# Nanobody mutations at an NrdH-redoxin interface

The target is NrdH-redoxin from the TACK group: MERIKRKLRVYTTPKCIRCRQLKRWLKIKGFEFEELDLSNTEVQADLVMKDVYSTSSPILEVGKRFIMANEIFEGERLNEKVLQEALEASSR

The starting nanobody, numbered sequentially along the chain: QVQLQESGGGLVQAGGSLRLSCAAAGRTSNIINMGWFRQAPGKEREFVGTMRLRRGSTYYADSVKGRFIISRDNAKNTVYLQMNSLKPEDTAVYYCAALVDDEDGEYYDTYWGQGTQVTVSS

Backbone model:
């Protein structure tokens, strides 16, 4: 039985250590995601249409919700509680 | 699916005004936001302004704030961009965009028009 439970998008920039940390964590947890380049003006335009005006990477899109870099990270570490709560809420 | 068609572009002298239209067709009931972007030759695409269709609230780029006004015709699913006090630096291809809630409501997609040329002569 095949089901697509949710759509995840990760917005990154080149040479972004935080972006690599988030992507690694998602892969280890078994999540599939689409990666989008924040330096691309078409990607920026799409985010503006969704009322997202920040360009600080990474940004995690879970369904209709956006988790910003300052929420994804607490200092230099991933905020795993925030991430798990957001990912669990999108899987209902 | 949504199709967007811009119109109203043309040549105008600096200080003049021009009104662009964006007509939406297809499954238009799922459109929740519409917006305007522009791209000048040799430059990257630039945000101009957006409107949330339900509430009518608008948001503009600083470079056009106070000069450009987004409005709509609810009966026809058409959004307008009134451009006043035009400057040569406003010369660009103007694109309409629509944010669409997908069929199941799980995420949003953005659709783009073909663009309409605006040229502001000094």
């Amino acid at each position: 039985m095949e089901r697509i439970k949710r759509k995840l998008r990760v917005y990154t920039t080149p040479k972004c250590i935080r972006c690599r940390q988030l992507k690694r964590w998602l892969k280890i947890k078994g999540f599939e995601f689409e990666e989008l380049d924040l330096s691309n003006t078409e990607v920026q335009a799409d985010l503006v249409m969704k009322d997202v005006y920040s360009t600080s990477s990474p940004i995690l899109e879970v369904g209709k919700r956006f988790i910003m870099a300052n929420e994804i990270f607490e200092g230099e570490r991933l905020n795993e509680k925030v991430l798990q709560e957001a990912l669990e809420a999108s899987s209902r | 699916q949504v199709q967007l068609q811009e119109s109203g572009g043309g040549l105008v002298q600096a200080g003049g005004s021009l009104r662009l239209s964006c007509a939406a067709a297809g499954r238009t009931s799922n459109i929740i936001n519409m917006g305007w972007f522009r791209q000048a030759p040799g430059k990257e695409r630039e945000f101009v302004g957006t409107m949330r269709l339900r509430r009518g609230s608008t948001y503009y780029a600083d470079s056009v704030k106070g000069r450009f006004i987004i409005s709509r015709d609810n009966a026809k699913n058409t959004v307008y961009l009134q451009m006043n006090s035009l400057k040569p630096e406003d010369t660009a291809v103007y694109y309409c965009a629509a944010l669409v809630d997908d069929e199941d409501g799980e995420y949003y997609d953005t659709y783009w028009g073909q663009g309409t040329q605006v040229t502001v002569s000094s």

All structures and binding changes here are computer predictions, with nothing measured at the bench.

## CDR1 and CDR3 at the target's M49 helix

The first variant is L99W, replacing a CDR3 leucine that rests against the target's helical M49 and K50. Computed binding goes down sharply. The complex can no longer be modelled reliably, perhaps because the rigid indole is too big here. The starting design remains the running best.

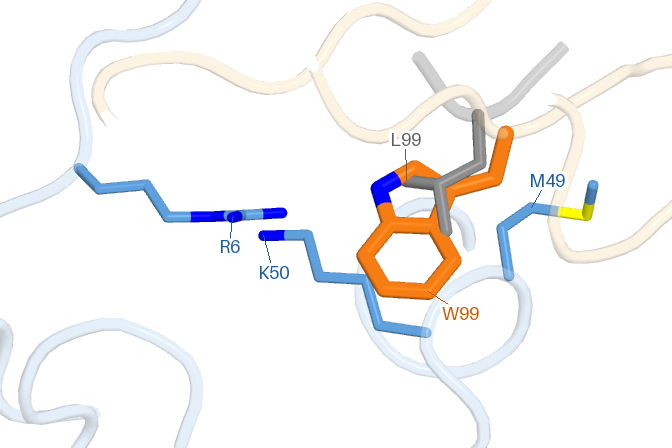
L99W beside target R6, M49 and K50, with the old side chain gray, the new one orange and target residues blue. Each close-up shows one of several predicted models, with close polar atoms joined by dashes; the description keeps to bonds found in a majority of the models.

Next come N30A and N33K in CDR1. N30 has no lasting contact, while N33 hydrogen-bonds to the backbone of target M49. The pair is computed to be highly favorable and becomes the running best. A30 makes no lasting contact either, but K33 keeps the hydrogen bond, lies against M49 and forms a salt bridge with target D51. Lysine's long chain and charged tip plausibly suit these neighbors, though this variant cannot separate the two mutations.

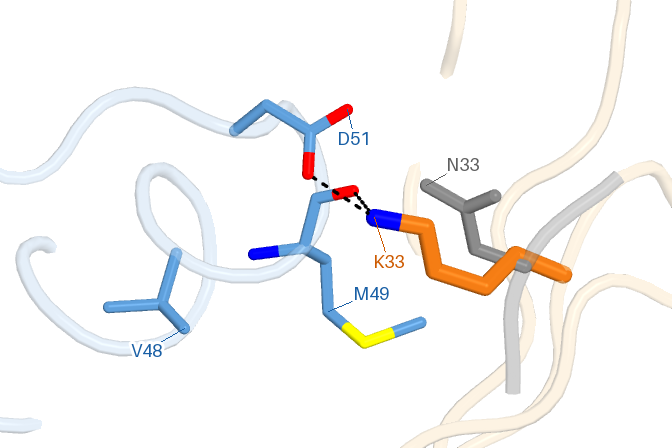
N33K with target V48, M49 and D51.

K33W and L99V change that lysine along with the leucine against target M49 and K50. The modelled interface deteriorates badly. No dependable binding geometry emerges. Tryptophan cannot form the salt bridge and valine has less reach, so either could be responsible.

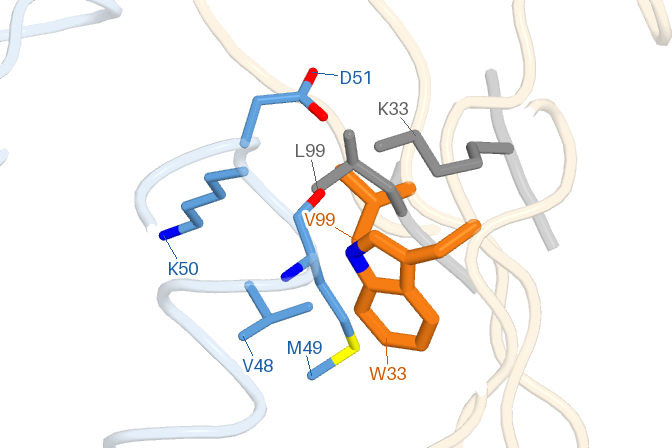
K33W and L99V with target V48, M49, K50 and D51.

## CDR3 and the target's K64 loop

D102S replaces a CDR3 aspartate with no persistent target contact. It is predicted to improve binding and joins the running best. The serine has no persistent contact either, so the contacts don't explain the gain.

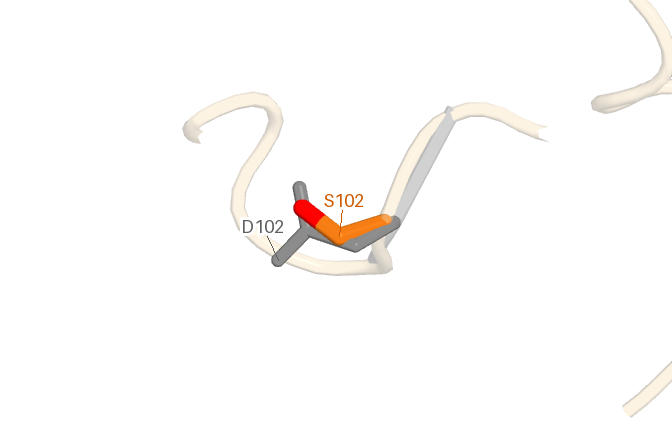
D102S, with no target residue near enough to be drawn.

Next door, D101S replaces an aspartate that forms a salt bridge with target K64. Computed binding holds steady, and the running best keeps D101. Serine only grazes K64, which suggests the bridge adds little, as is common when water competes for both charges.

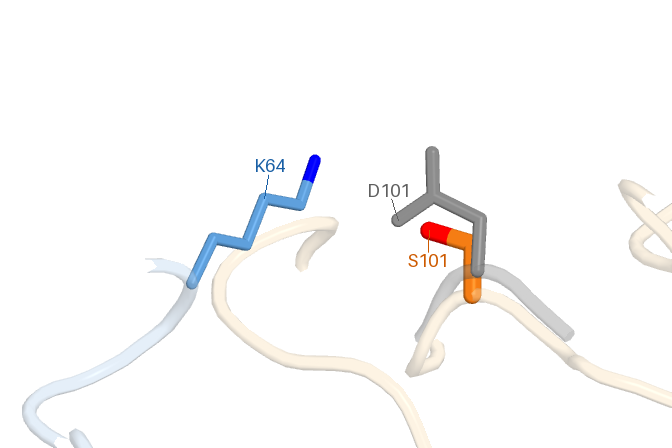
D101S with target K64.

D101N revisits that bridge together with Y108T, whose tyrosine lies against target K64 and hydrogen-bonds through its backbone to target R9. The modelled interface is about as good as before, so neither is kept. N101 hydrogen-bonds to K64, while T108 retains the tyrosine's contacts and adds a backbone bond to target K50. Position 108 apparently works without a ring.

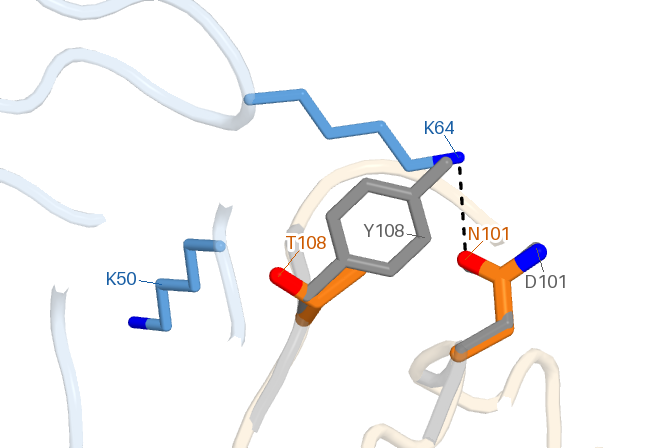
Y108T and D101N with target K50 and K64.

Another variant combines E106L, at a glutamate that brushes target G63 and K64, with Y108W, at the tyrosine contacting R9 and K64. Computed binding hardly moves, and the running best stands. L106 meets target K5 and R6, and W108 adds contact with target K50 and F66. Touching more surface evidently need not help.

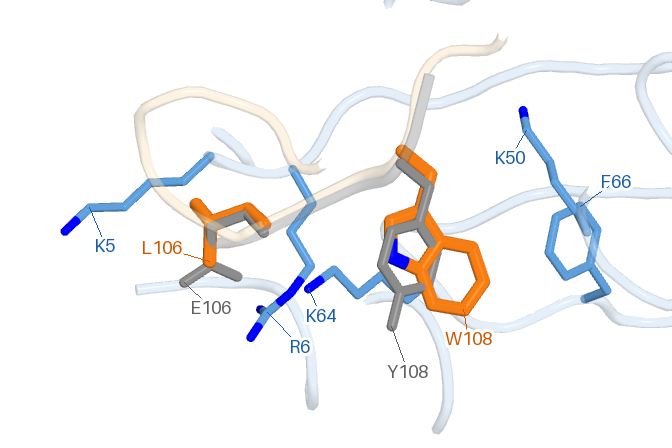
Y108W and E106L with target K5, R6, K50, K64 and F66.

## The nanobody surface around target M49

G35S and A97R enlarge two small residues: G35 in CDR1 just reaches target M49, and A97 in CDR3 sits against it. The pair is computed to be very unfavorable and is dropped. The model finds no trustworthy arrangement of the partners. Crowding around the methionine is likely, though either mutation could cause it.

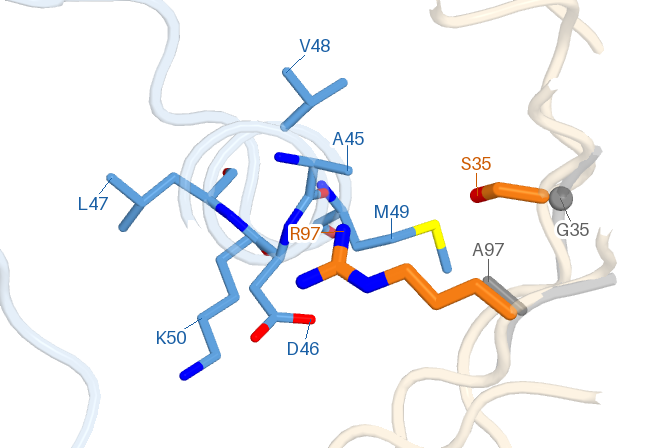
A97R and G35S laid onto the earlier design's pose, with target residues A45 through K50.

G35Q changes only the glycine at the edge of target M49. It is predicted to impair binding severely, and G35 stays. Again the docking is uncertain, suggesting that glycine leaves room that M49 needs.

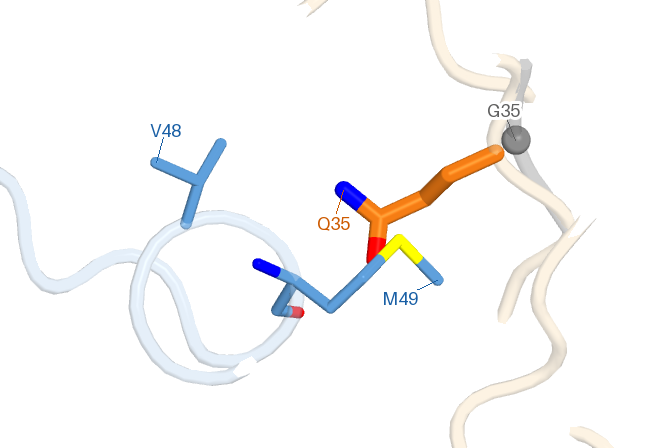
G35Q laid onto the earlier design's pose, with target V48 and M49.

## CDR3 along target K7, R9 and K64

D101S returns with E106G, changing the salt-bridge partner of target K64 and the glutamate that skims G63 and K64. The combination is computed to be neutral and is not carried forward. Both new residues touch the target only lightly, so neither charge seems essential.

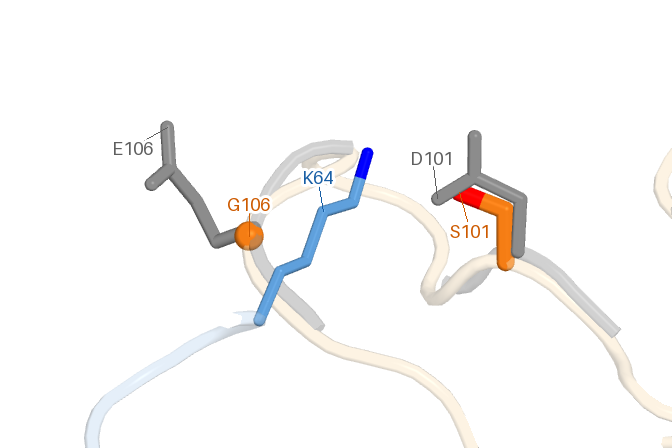
E106G and D101S with target K64.

A98N and Y107R alter an alanine with marginal contact to target M49 and a tyrosine resting on target K7 and G63. Computed binding goes down steeply, leaving the running best as it is. N98 stays marginal, while R107 loses K7 and brings its positive charge close to target R9. Framework R45 also loses its contacts with target T41 and A45. Repulsion is a plausible cause, but A98N may contribute.

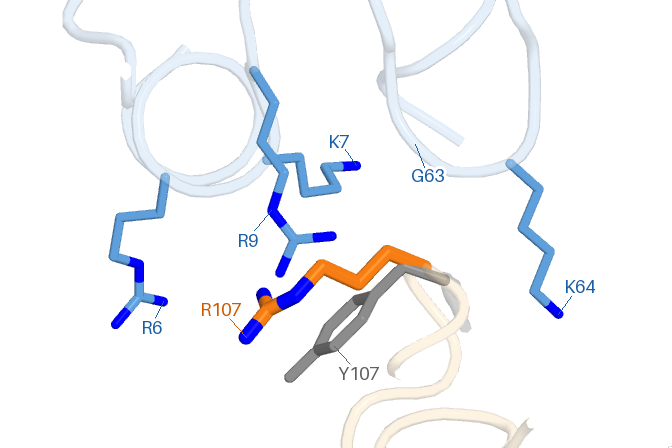
Y107R with target R6, K7, R9, G63 and K64.

The same tyrosine changes in Y107D, paired with M34I at a CDR1 residue that scarcely meets target M49. The modelled interface deteriorates, and both are discarded. I34 remains peripheral. D107 touches target K7 and hydrogen-bonds to its backbone, and nanobody D109 gains a salt bridge to K7, but the G63 contact and Y108's bond to R9 disappear. With either charge faring poorly at 107, the ring itself may matter, although neither mutation is tested alone.

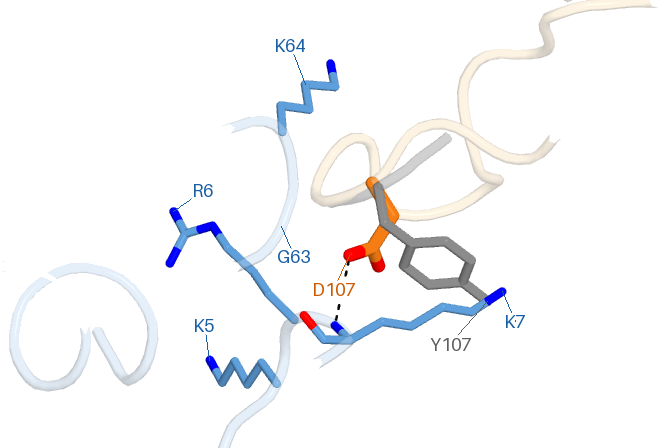
Y107D with target K5, R6, K7, G63 and K64.

D101S and D109Y replace aspartates that form salt bridges with target K64 and R9, respectively. Together they are predicted to impair binding greatly and are not kept. S101 hydrogen-bonds to K64, but Y109 makes only glancing contact with R9. Y108 loses its bond to R9, and framework R45 again loses target T41 and A45. Since D101S alone is neutral, D109Y is the likely cause, through lost charge or added bulk.

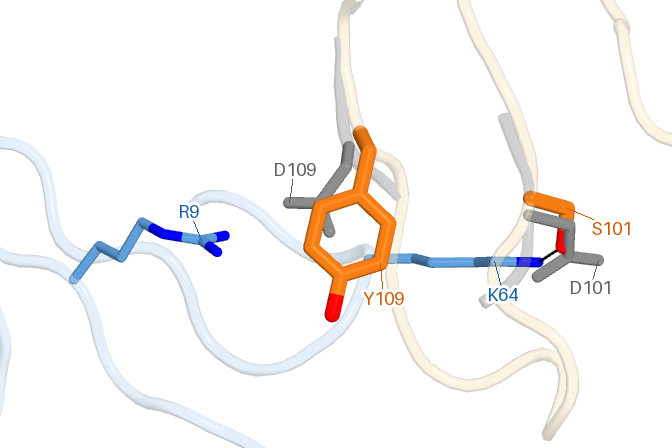
D101S and D109Y with target R9 and K64.

## The CDR loops near target D51 and K64

T50A in CDR2 and E106T in CDR3 change residues that lightly touch target M49 and the G63–K64 loop, respectively. Computed binding goes up, making this the running best. A50 has no lasting contact and T106 stays peripheral, but nanobody Y59 gains a hydrogen bond to target D51. A small CDR2 adjustment could be responsible, though neither mutation can be credited alone.

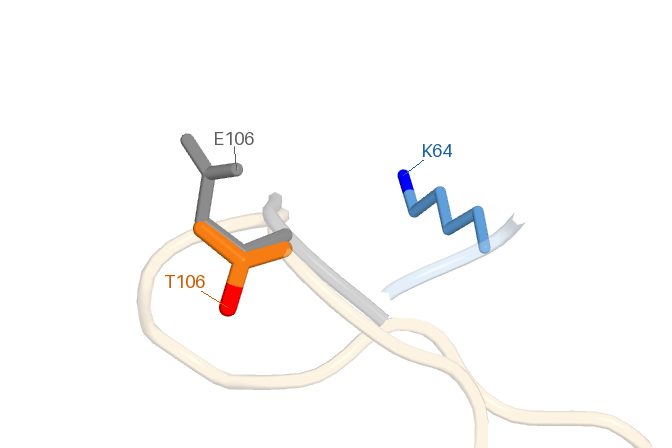
E106T with target K64.

K33N restores the original asparagine in place of the lysine that contacts target M49 and D51. This is computed to be strongly unfavorable, so K33 stays. The hydrogen bond to the M49 backbone survives, but the packing and salt bridge go. Framework R45 loses target T41 and A45, and Y108 loses a backbone bond to target K50. This isolates the lysine's value and suggests that it drove the earlier CDR1 gain.

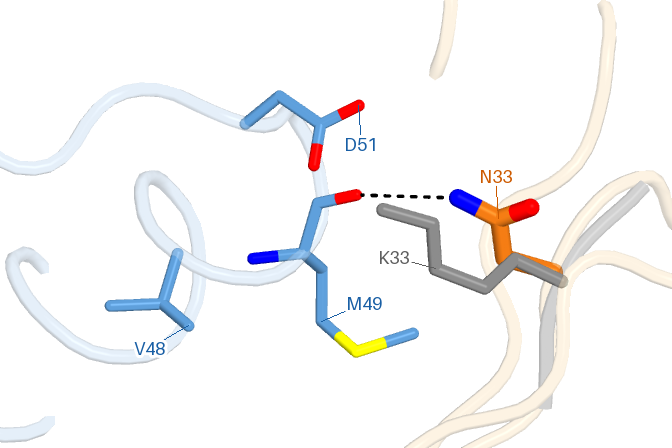
K33N with target V48, M49 and D51.

## CDR3 from target M49 to R9

D101N and D109E modify the salt-bridge partners of target K64 and R9. Computed binding stays level, and neither is adopted. N101 hydrogen-bonds to K64 and E109 keeps the R9 bridge, while Y108's bond to target K50 is lost. The charge seems to matter more at 109 than at 101.

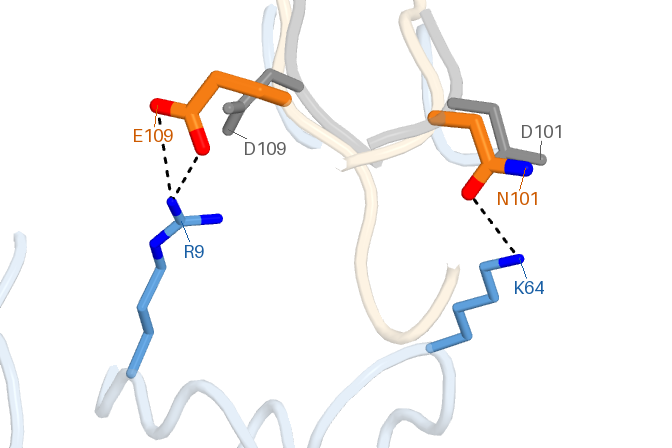
D109E and D101N with target R9 and K64.

D109E alone lengthens the acid facing target R9. The modelled interface is essentially as good, and the running best retains D109. Again the bridge persists and Y108's bond to K50 goes, so either acid appears to serve.

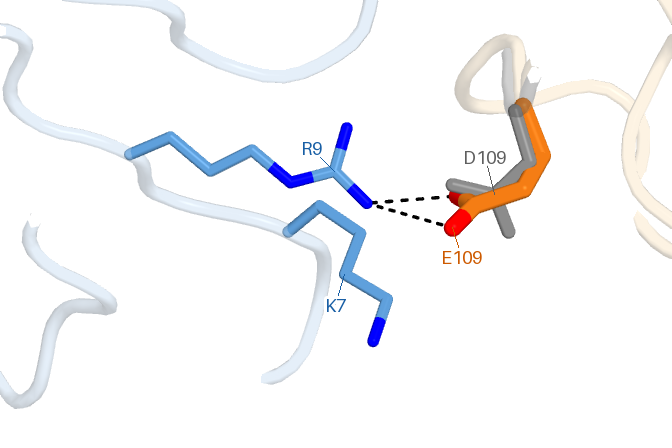
D109E with target K7 and R9.

A97S and L99Y change the alanine against target M49 and the leucine against M49 and K50. The pair is predicted to impair binding and is set aside. Both positions keep their partners, though Y108 loses its bond to K50. That loss is harmless with D109E, so a likelier reason is that a hydroxyl or a bulky ring fits poorly beside the methionine.

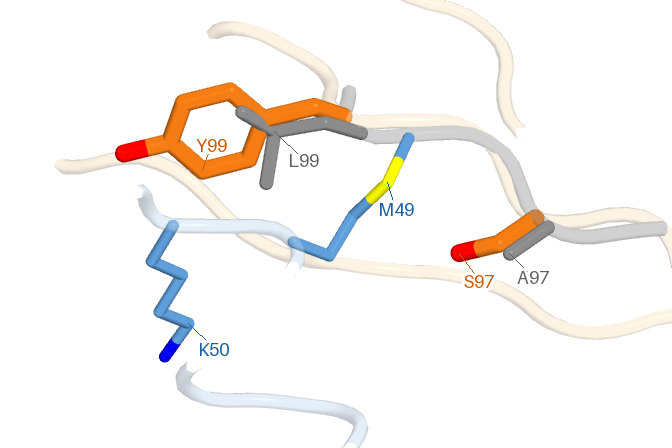
L99Y and A97S with target M49 and K50.

D101E and T106S alter the aspartate paired with target K64 and the threonine skimming G63 and K64. Computed binding is about the same, so the running best is unchanged. E101 keeps the bridge and lies along K64, while S106 touches target R6 and forms a backbone-to-backbone hydrogen bond with K64. These extra contacts bring no evident benefit.

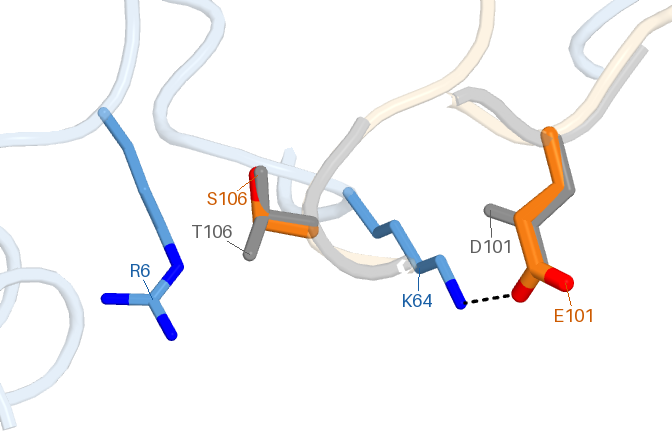
T106S and D101E with target R6 and K64.

## The whole interface

The best design overall carries N30A, N33K, T50A, D102S and E106T. It is predicted to bind far better than the start, with a confidently modelled interface.

Its sequence: QVQLQESGGGLVQAGGSLRLSCAAAGRTSAIIKMGWFRQAPGKEREFVGAMRLRRGSTYYADSVKGRFIISRDNAKNTVYLQMNSLKPEDTAVYYCAALVDSEDGTYYDTYWGQGTQVTVSS

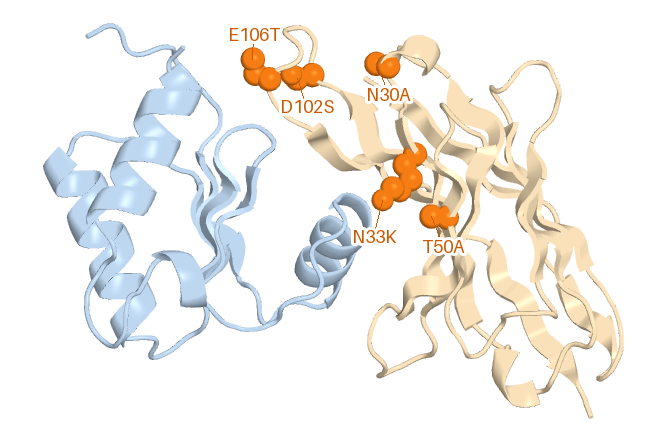
The final complex, with the target pale blue, the nanobody pale orange and side chains that differ from the start as orange spheres.

The predictions favor a close, mostly nonpolar fit around target M49, with glycine at nanobody position 35, alanine at 97 and leucine at 99. Framework F37, E44, R45, F47 and W112 cover the target's T41–M49 stretch, though no variant tests them.

Beside that core, the predictions favor lysine at 33 to reach target D51, an acid at 109 for target R9, and probably tyrosine at 107 against target K7 and G63. Positions 101, 106 and 108 tolerate varied side chains, and serine is preferred to aspartate at 102 for reasons the contacts don't reveal. The changes to avoid are added bulk around M49, loss of the charge at 33 or 109, and probably a positive charge next to R9.